# A nanobody against the DUF7716 domain of Pseudomonas agarici

How do you hold on to a surface where charged and polar side chains sit right beside greasy ones? Covering the greasy parts is favorable, but every polar group buried along with them gives up its water and needs a new partner. That was the problem posed by this site, a patch of helices and loops on the DUF7716 domain-containing protein from Pseudomonas agarici. All the structures and binding effects I describe were predicted by computer, and none was measured.

The target, possibly one domain of the full protein: MKKYEKILDLIKENSKIQWDSAIFCNLKSWENEPENCEIIILEGDDELEDLGDIYNHIPKLALSLNVRQLLDIETLRSVIAAQNKVNPKSGVYDYVHAINHYREYDSFFELDPN

The starting nanobody: QVQLQESGGGLVQAGGSLRLSCAVSGITFSTAWMYWYRQAPGKQRELVAIIFASGPANYADSAKGRFTISRDNTKNTVYLQMDNLKPEDTAVYYCNAYYRARHYWGQGTQVTVSS

In silico complex, binder last:
Amino acid sequence: MKKYEKILDLIKENSKIQWDSAIFCNLKSWENEPENCEIIILEGDDELEDLGDIYNHIPKLALSLNVRQLLDIETLRSVIAAQNKVNPKSGVYDYVHAINHYREYDSFFELDPN
Amino acid sequence: QVQLQESGGGLVQAGGSLRLSCAVSGITFSTAWMYWYRQAPGKQRELVAIIFASGPANYADSAKGRFTISRDNTKNTVYLQMDNLKPEDTAVYYCNAYYRARHYWGQGTQVTVSS
Repeated sequence: MKKYEKILDLIKENSKIQWDSAIFCNLKSWENEPENCEIIILEGDDELEDLGDIYNHIPKLALSLNVRQLLDIETLRSVIAAQNKVNPKSGVYDYVHAINHYREYDSFFELDPN
Repeated sequence: QVQLQESGGGLVQAGGSLRLSCAVSGITFSTAWMYWYRQAPGKQRELVAIIFASGPANYADSAKGRFTISRDNTKNTVYLQMDNLKPEDTAVYYCNAYYRARHYWGQGTQVTVSS
């Protein structure tokens, strides 16, 4: 398990995170103050498949920390790459909006008609 | 309550220029993605330009080289400078904010370009 105080700290170090990791946070904190939302990384089957809620596939660690999955690490890497392509000077809120767009539409940002 | 108010539309001759403004309240403006869309009669609404929170902008092909989107975070206002206007630019122009995973729309401002 790893912790980051801010999403931007994770974004800077995303290449160092194990491929079989997933990203968790308090989703209400993410909605309200995403720049300062604490990020929890659960790593591999030992943490991700040690379930506390088998029906909803929620790890015991996530339940105990009151966090839910934001996205997996491979998806985050794809989101970062797509966002850097459209805006090489992206700041924290550009990455936040790109993450939110993917989670809402299950697709990467492009020139969005809506 | 989020409010977007467009202004600066009107009638202009082909080859002329207009500057649209959109004043925004009810959000932290500096963190939002801001857009201009337009809709001509009988057509679907189309994207014209986006300006990202960090400042860079992207344009639809129809707008490149003629239109410039900009923002003033001290005035909570986004602009569209439209140069070398053509009759096919005639449309209602809409301001849009993407903020906290939601799109917010203004009421639109009419731009009419006469030959």

Residues are numbered sequentially along each chain, without an antibody numbering scheme. In each round, a script made a mutation in the best design so far, which I call the incumbent, and the two were compared.

## CDR2 and its surroundings

Round 1 tried A53H, which was expected to hurt badly. The nanobody's A53 had used its backbone to hydrogen-bond with the target's D94, and with histidine there, no reliable binding pose emerged. A backbone bond demands a close approach, which may have left little room for a ring. The starting design remained the incumbent.

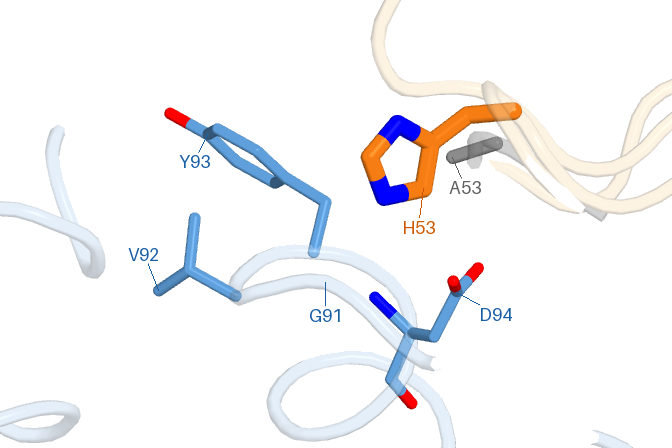
A53H, with the variant laid onto the earlier design's pose, shows the old side chain in gray, the new one in orange, and target residues G91, V92, Y93 and D94 in blue. Throughout, dashed lines are the polar contacts of just the one model drawn; the text counts only contacts that most of the models share.

Next door, S54H in round 2 was also expected to hurt a great deal. The serine had hydrogen-bonded to the target's N87 and D94 and to the backbone of K89, while its own backbone also bonded to D94. The mutant could not be placed with confidence. Histidine can form hydrogen bonds too, but probably not within the space of a small hydroxyl.

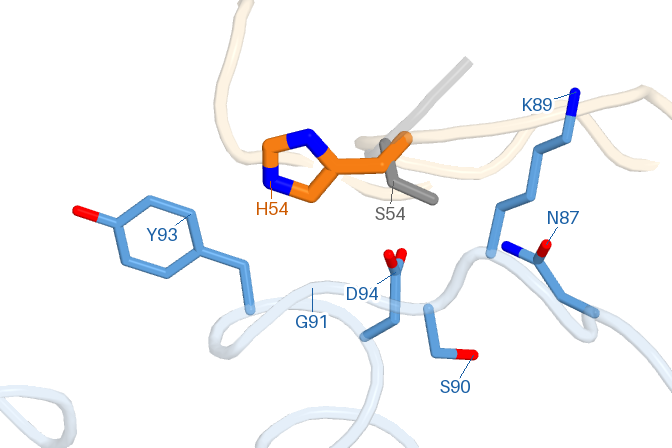
S54H is shown with target residues N87, K89 and D94.

Round 3 brought I50G, a mutation expected to hurt. The isoleucine had rested against the target's F109, whereas glycine made no lasting contact. Elsewhere, the nanobody's F52 gained contact with the target's D94, and S54 lost its backbone bond to that residue. Removing the side chain likely uncovered hydrophobic surface and loosened the loop. I50 stayed.

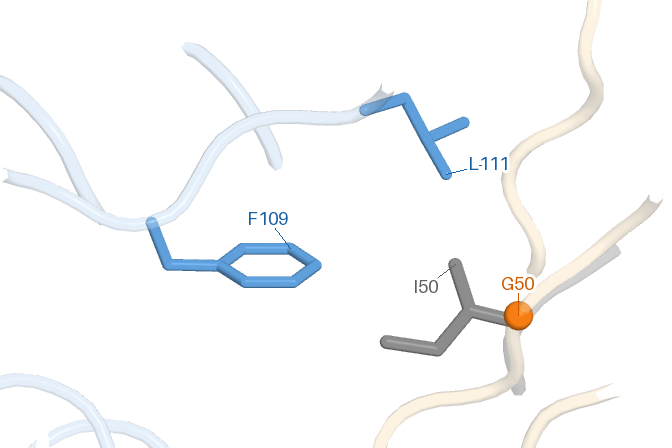
I50G is shown with target residues F109 and L111.

## CDR3 and the helix around H97

In round 4, A101L was expected to hurt severely. The nanobody's alanine had sat against the target's N100, and the leucine version had no dependable pose. My inference is that a methyl group fitted where a longer, branched chain did not.

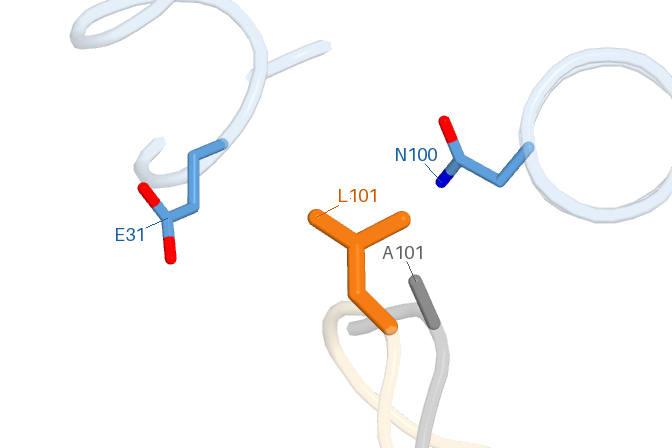
A101L is shown with target residues E31 and N100.

Y98H, in round 5, was expected to hurt, though less drastically. The tyrosine had leaned on the target's H97. Histidine kept that contact and added a hydrogen bond to H97 through its backbone, so the contacts alone did not explain the setback. Perhaps a smaller, more polar ring suited the spot less well. Y98 was retained.

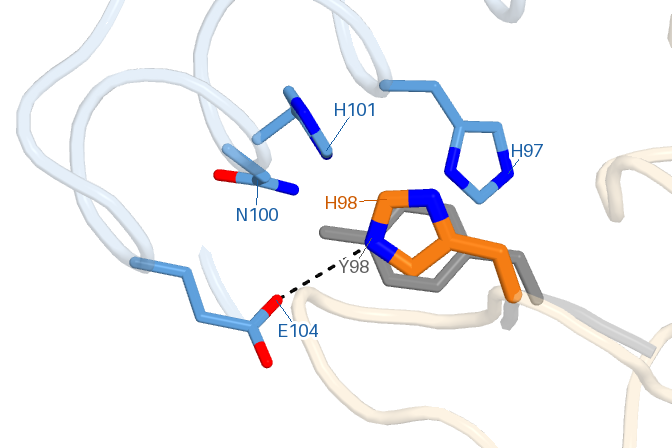
Y98H is shown with target residues H97, N100, H101 and E104.

Round 6 made H103Q, and it was expected to hurt considerably. The nanobody's H103 had only grazed the target's Y105, yet glutamine left the complex without a credible pose. So faint a contact could not account for so large an effect, and the mutation was dropped.

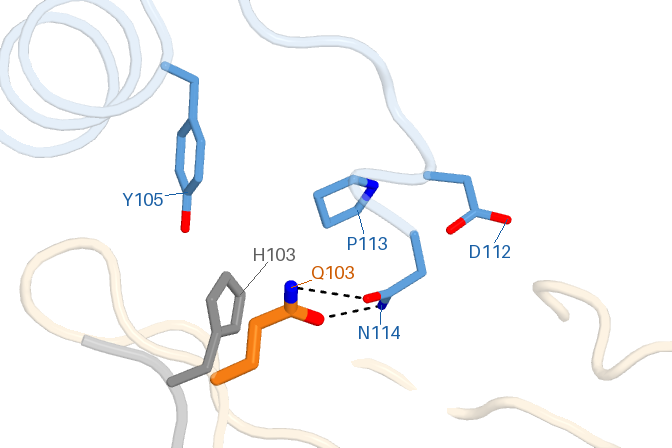
H103Q is shown with target residues Y105, D112, P113 and N114.

## Where CDR1 and CDR2 meet the target

N58R, in round 7, was expected to hurt badly. The asparagine had hydrogen-bonded to the backbone of the target's V86 and lain against L111. With arginine, no trustworthy pose was found. A long, charged chain may have been hard to accommodate beside those hydrophobic residues.

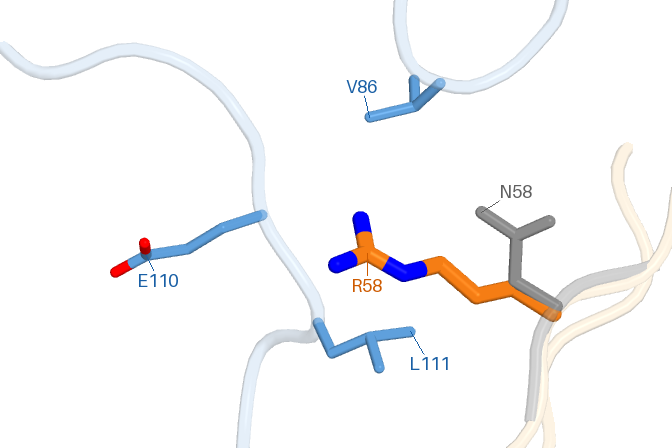
N58R, with the variant laid onto the earlier design's pose, is shown with target residues V86, E110 and L111.

For round 8 the mutation was F52Q, also expected to hurt heavily. The phenylalanine had nestled against the target's V86, N87 and F109, and the glutamine mutant had no convincing placement. A flexible, polar amide was presumably a poor substitute for a flat, hydrophobic ring.

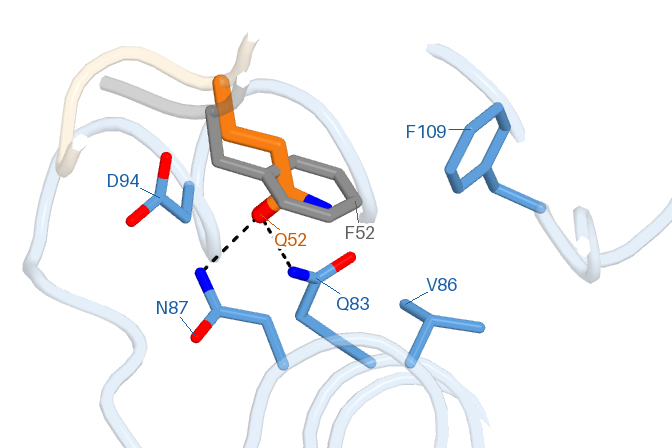
F52Q is shown with target residues V86, N87 and F109.

Round 9 turned to CDR1 with W33Y, which was expected to hurt greatly. The tryptophan had spanned the target's Q83, D94, H97 and F109, and had hydrogen-bonded to D94. Tyrosine yielded no reliable pose. It is aromatic and can donate a hydrogen bond, but it probably could not match the indole's breadth or the position of its NH.

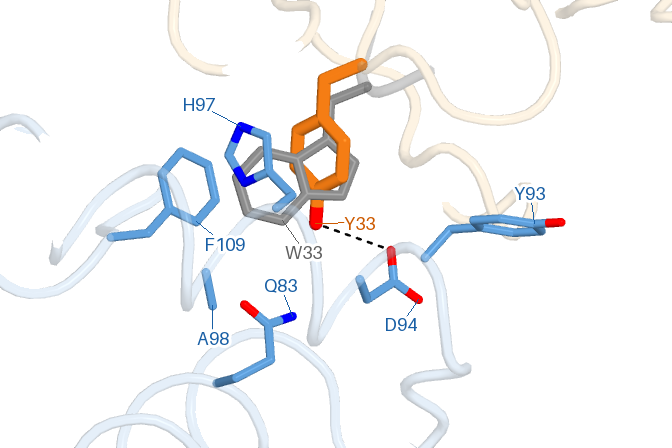
W33Y is shown with target residues Q83, D94, H97 and F109.

A53T, in round 10, was expected to hurt severely. Alanine's backbone bond to the target's D94 gave way to a complex too uncertain to interpret. Threonine is only modestly larger than alanine, so this result and A53H together suggested very little room at that position.

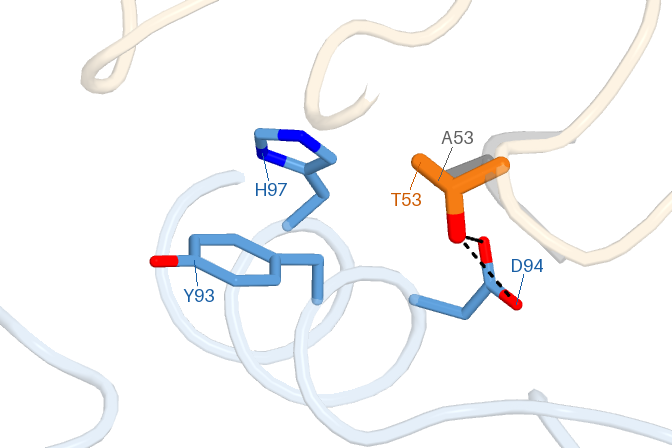
A53T is shown with target residues Y93, D94 and H97.

With S54E in round 11, the mutation was expected to hurt a great deal. Serine's network with the target's N87, K89 and D94 had no counterpart, because the mutant could not be confidently placed. As with histidine, size was a plausible cause, and glutamate would also have brought negative charge toward D94. The starting design was still the incumbent.

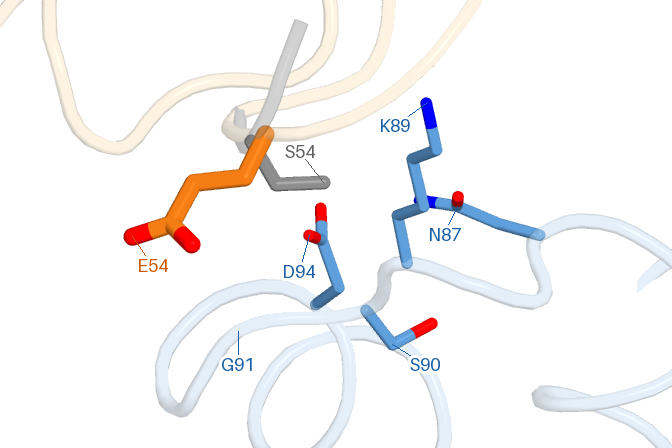
S54E is shown with target residues N87, K89 and D94.

## Around F109 and L111

Round 12 tested Y35L, and it was expected to help greatly. Both tyrosine and leucine at this CDR1 position merely brushed the target's F109, so the visible changes lay elsewhere. The nanobody's I50 reached the target's L111, and its Y98 gained contact with F109 and a hydrogen bond to H101. Meanwhile, F52 lost touch with F109, Y98 left H97, and R100 lost a bond to the backbone of the target's N32.

The smaller leucine may have let its neighbors settle better, although these exchanges did not clearly explain the size of the gain. Y35L became the incumbent.

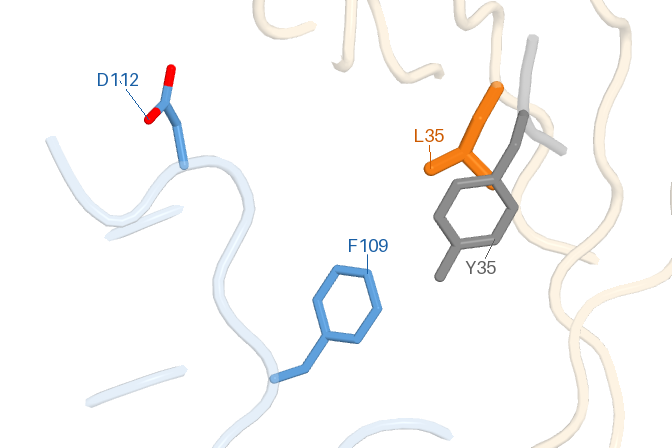
Y35L is shown with target residues F109 and D112.

On that background, N58W in round 13 was expected to hurt. In the new incumbent, asparagine simply lay against the target's L111, and tryptophan did the same. However, the nanobody's L47 lost contact with L111, and Y98 lost contact with F109. Taken with N58R, this suggested that bulk at position 58 disturbed the surrounding fit. N58 stayed.

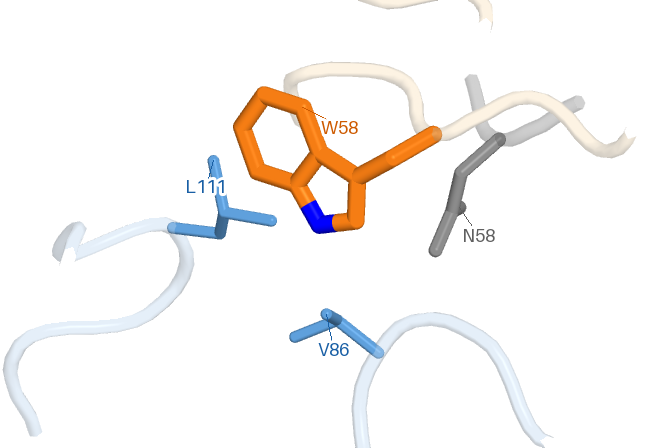
N58W is shown with target residues V86 and L111.

In round 14, Y98F was expected to help. The tyrosine had hydrogen-bonded to the target's H101 and pressed against both H101 and F109. Phenylalanine gave up the bond and lay along H97, N100 and H101. The nanobody's W33 gained contact with the target's A98, and L35 and L47 both settled against F109. In exchange, I50 left L111, and A101 lost its contact with the target's E104 and its backbone bond to Y105.

Read alongside Y98H, this suggested that a nonpolar ring mattered more here than hydrogen bonding. Y98F joined Y35L in the incumbent.

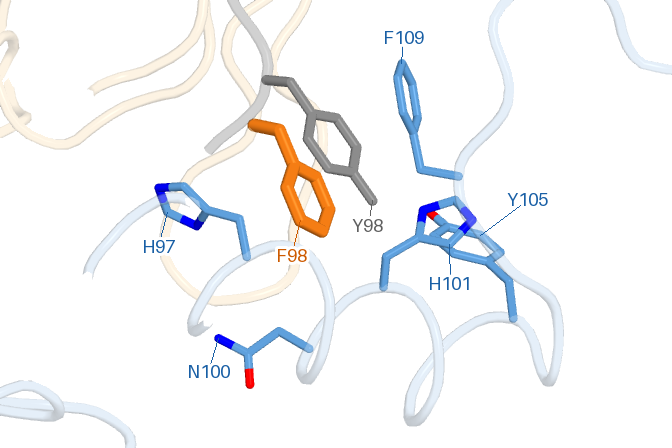
Y98F is shown with target residues H97, N100, H101 and F109.

## CDR1 against Y93 and D94

Round 15 tried T31I, which was expected to make little difference. Threonine and isoleucine each touched the target's Y93 and bonded to H97 through the backbone. Both are beta-branched, and the hydroxyl apparently contributed little. The incumbent kept T31.

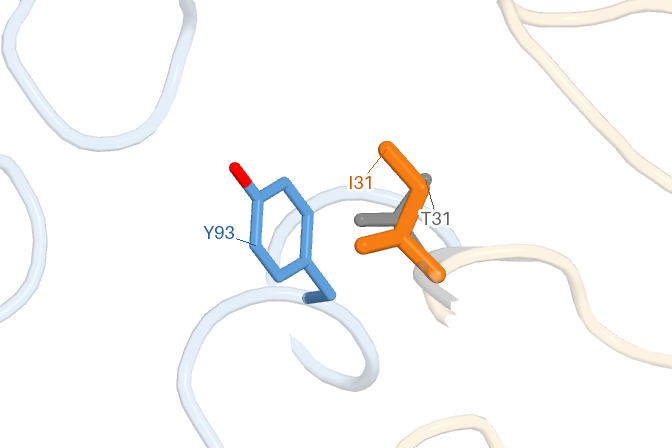
T31I is shown with target residue Y93.

W33S, in round 16, was expected to hurt badly. Tryptophan had covered the target's Q83, D94, H97, A98 and F109 and bonded to D94, while serine scarcely reached D94. The nanobody also lost T31's bond to H97 and the contacts of S54 and P56 with K89. New contacts from its I50, K64 and R100 to the target's L111, N114 and N32, respectively, did not compensate. As with W33Y, the indole's broad face and well-placed NH seemed hard to replace, and W33 stayed.

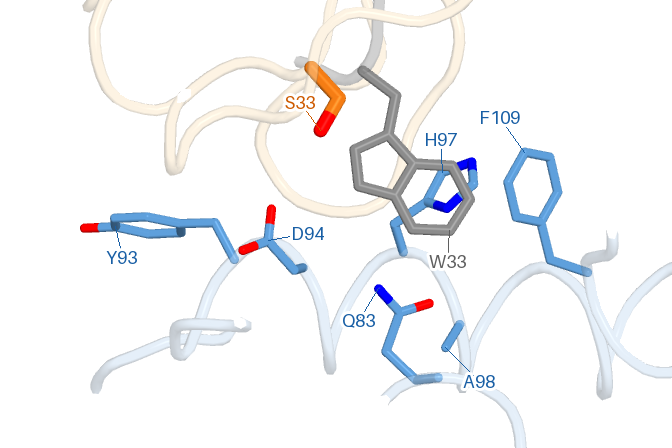
W33S is shown with target residues Q83, D94, H97, A98 and F109.

## What this target wants

The best design overall carried Y35L and Y98F. It had a confidently modelled interface and was predicted to be far better than the start.

Its sequence: QVQLQESGGGLVQAGGSLRLSCAVSGITFSTAWMLWYRQAPGKQRELVAIIFASGPANYADSAKGRFTISRDNTKNTVYLQMDNLKPEDTAVYYCNAFYRARHYWGQGTQVTVSS

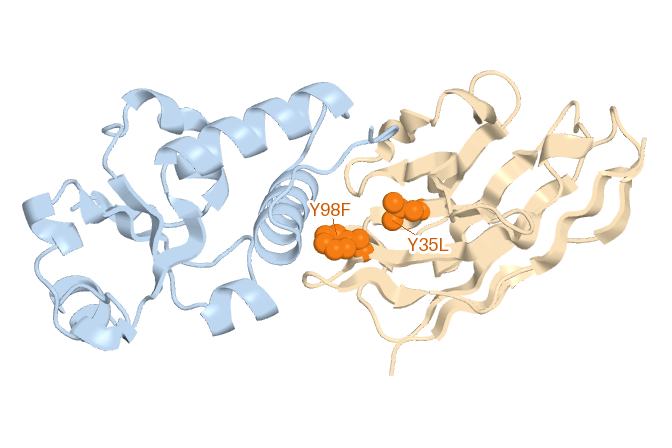
The whole final complex is shown with the target in pale blue, the nanobody in pale orange, and the side chains changed from the start, L35 and F98, as orange spheres.

The predictions favor a nanobody built around the target's D94 and F109. Tryptophan at nanobody position 33 and phenylalanine at 52 touched both, while A53 and S54 supplied close hydrogen bonds to D94. Around F109 and L111, the favored design used the aliphatic side chains of L35, I50 and the untested L47. Against the target's H97, N100 and H101, the preference at position 98 was for a nonpolar aromatic ring.

The predictions argue against larger side chains at nanobody positions 53, 54, 58 and 101, and against trimming W33, I50 or F52. They also favor keeping H103, which rested on the target's Y105 in the final design, whereas position 31 accepted threonine or isoleucine. The nanobody's D61 ended up near the target's like-charged D112, a possible repulsion that no round tested.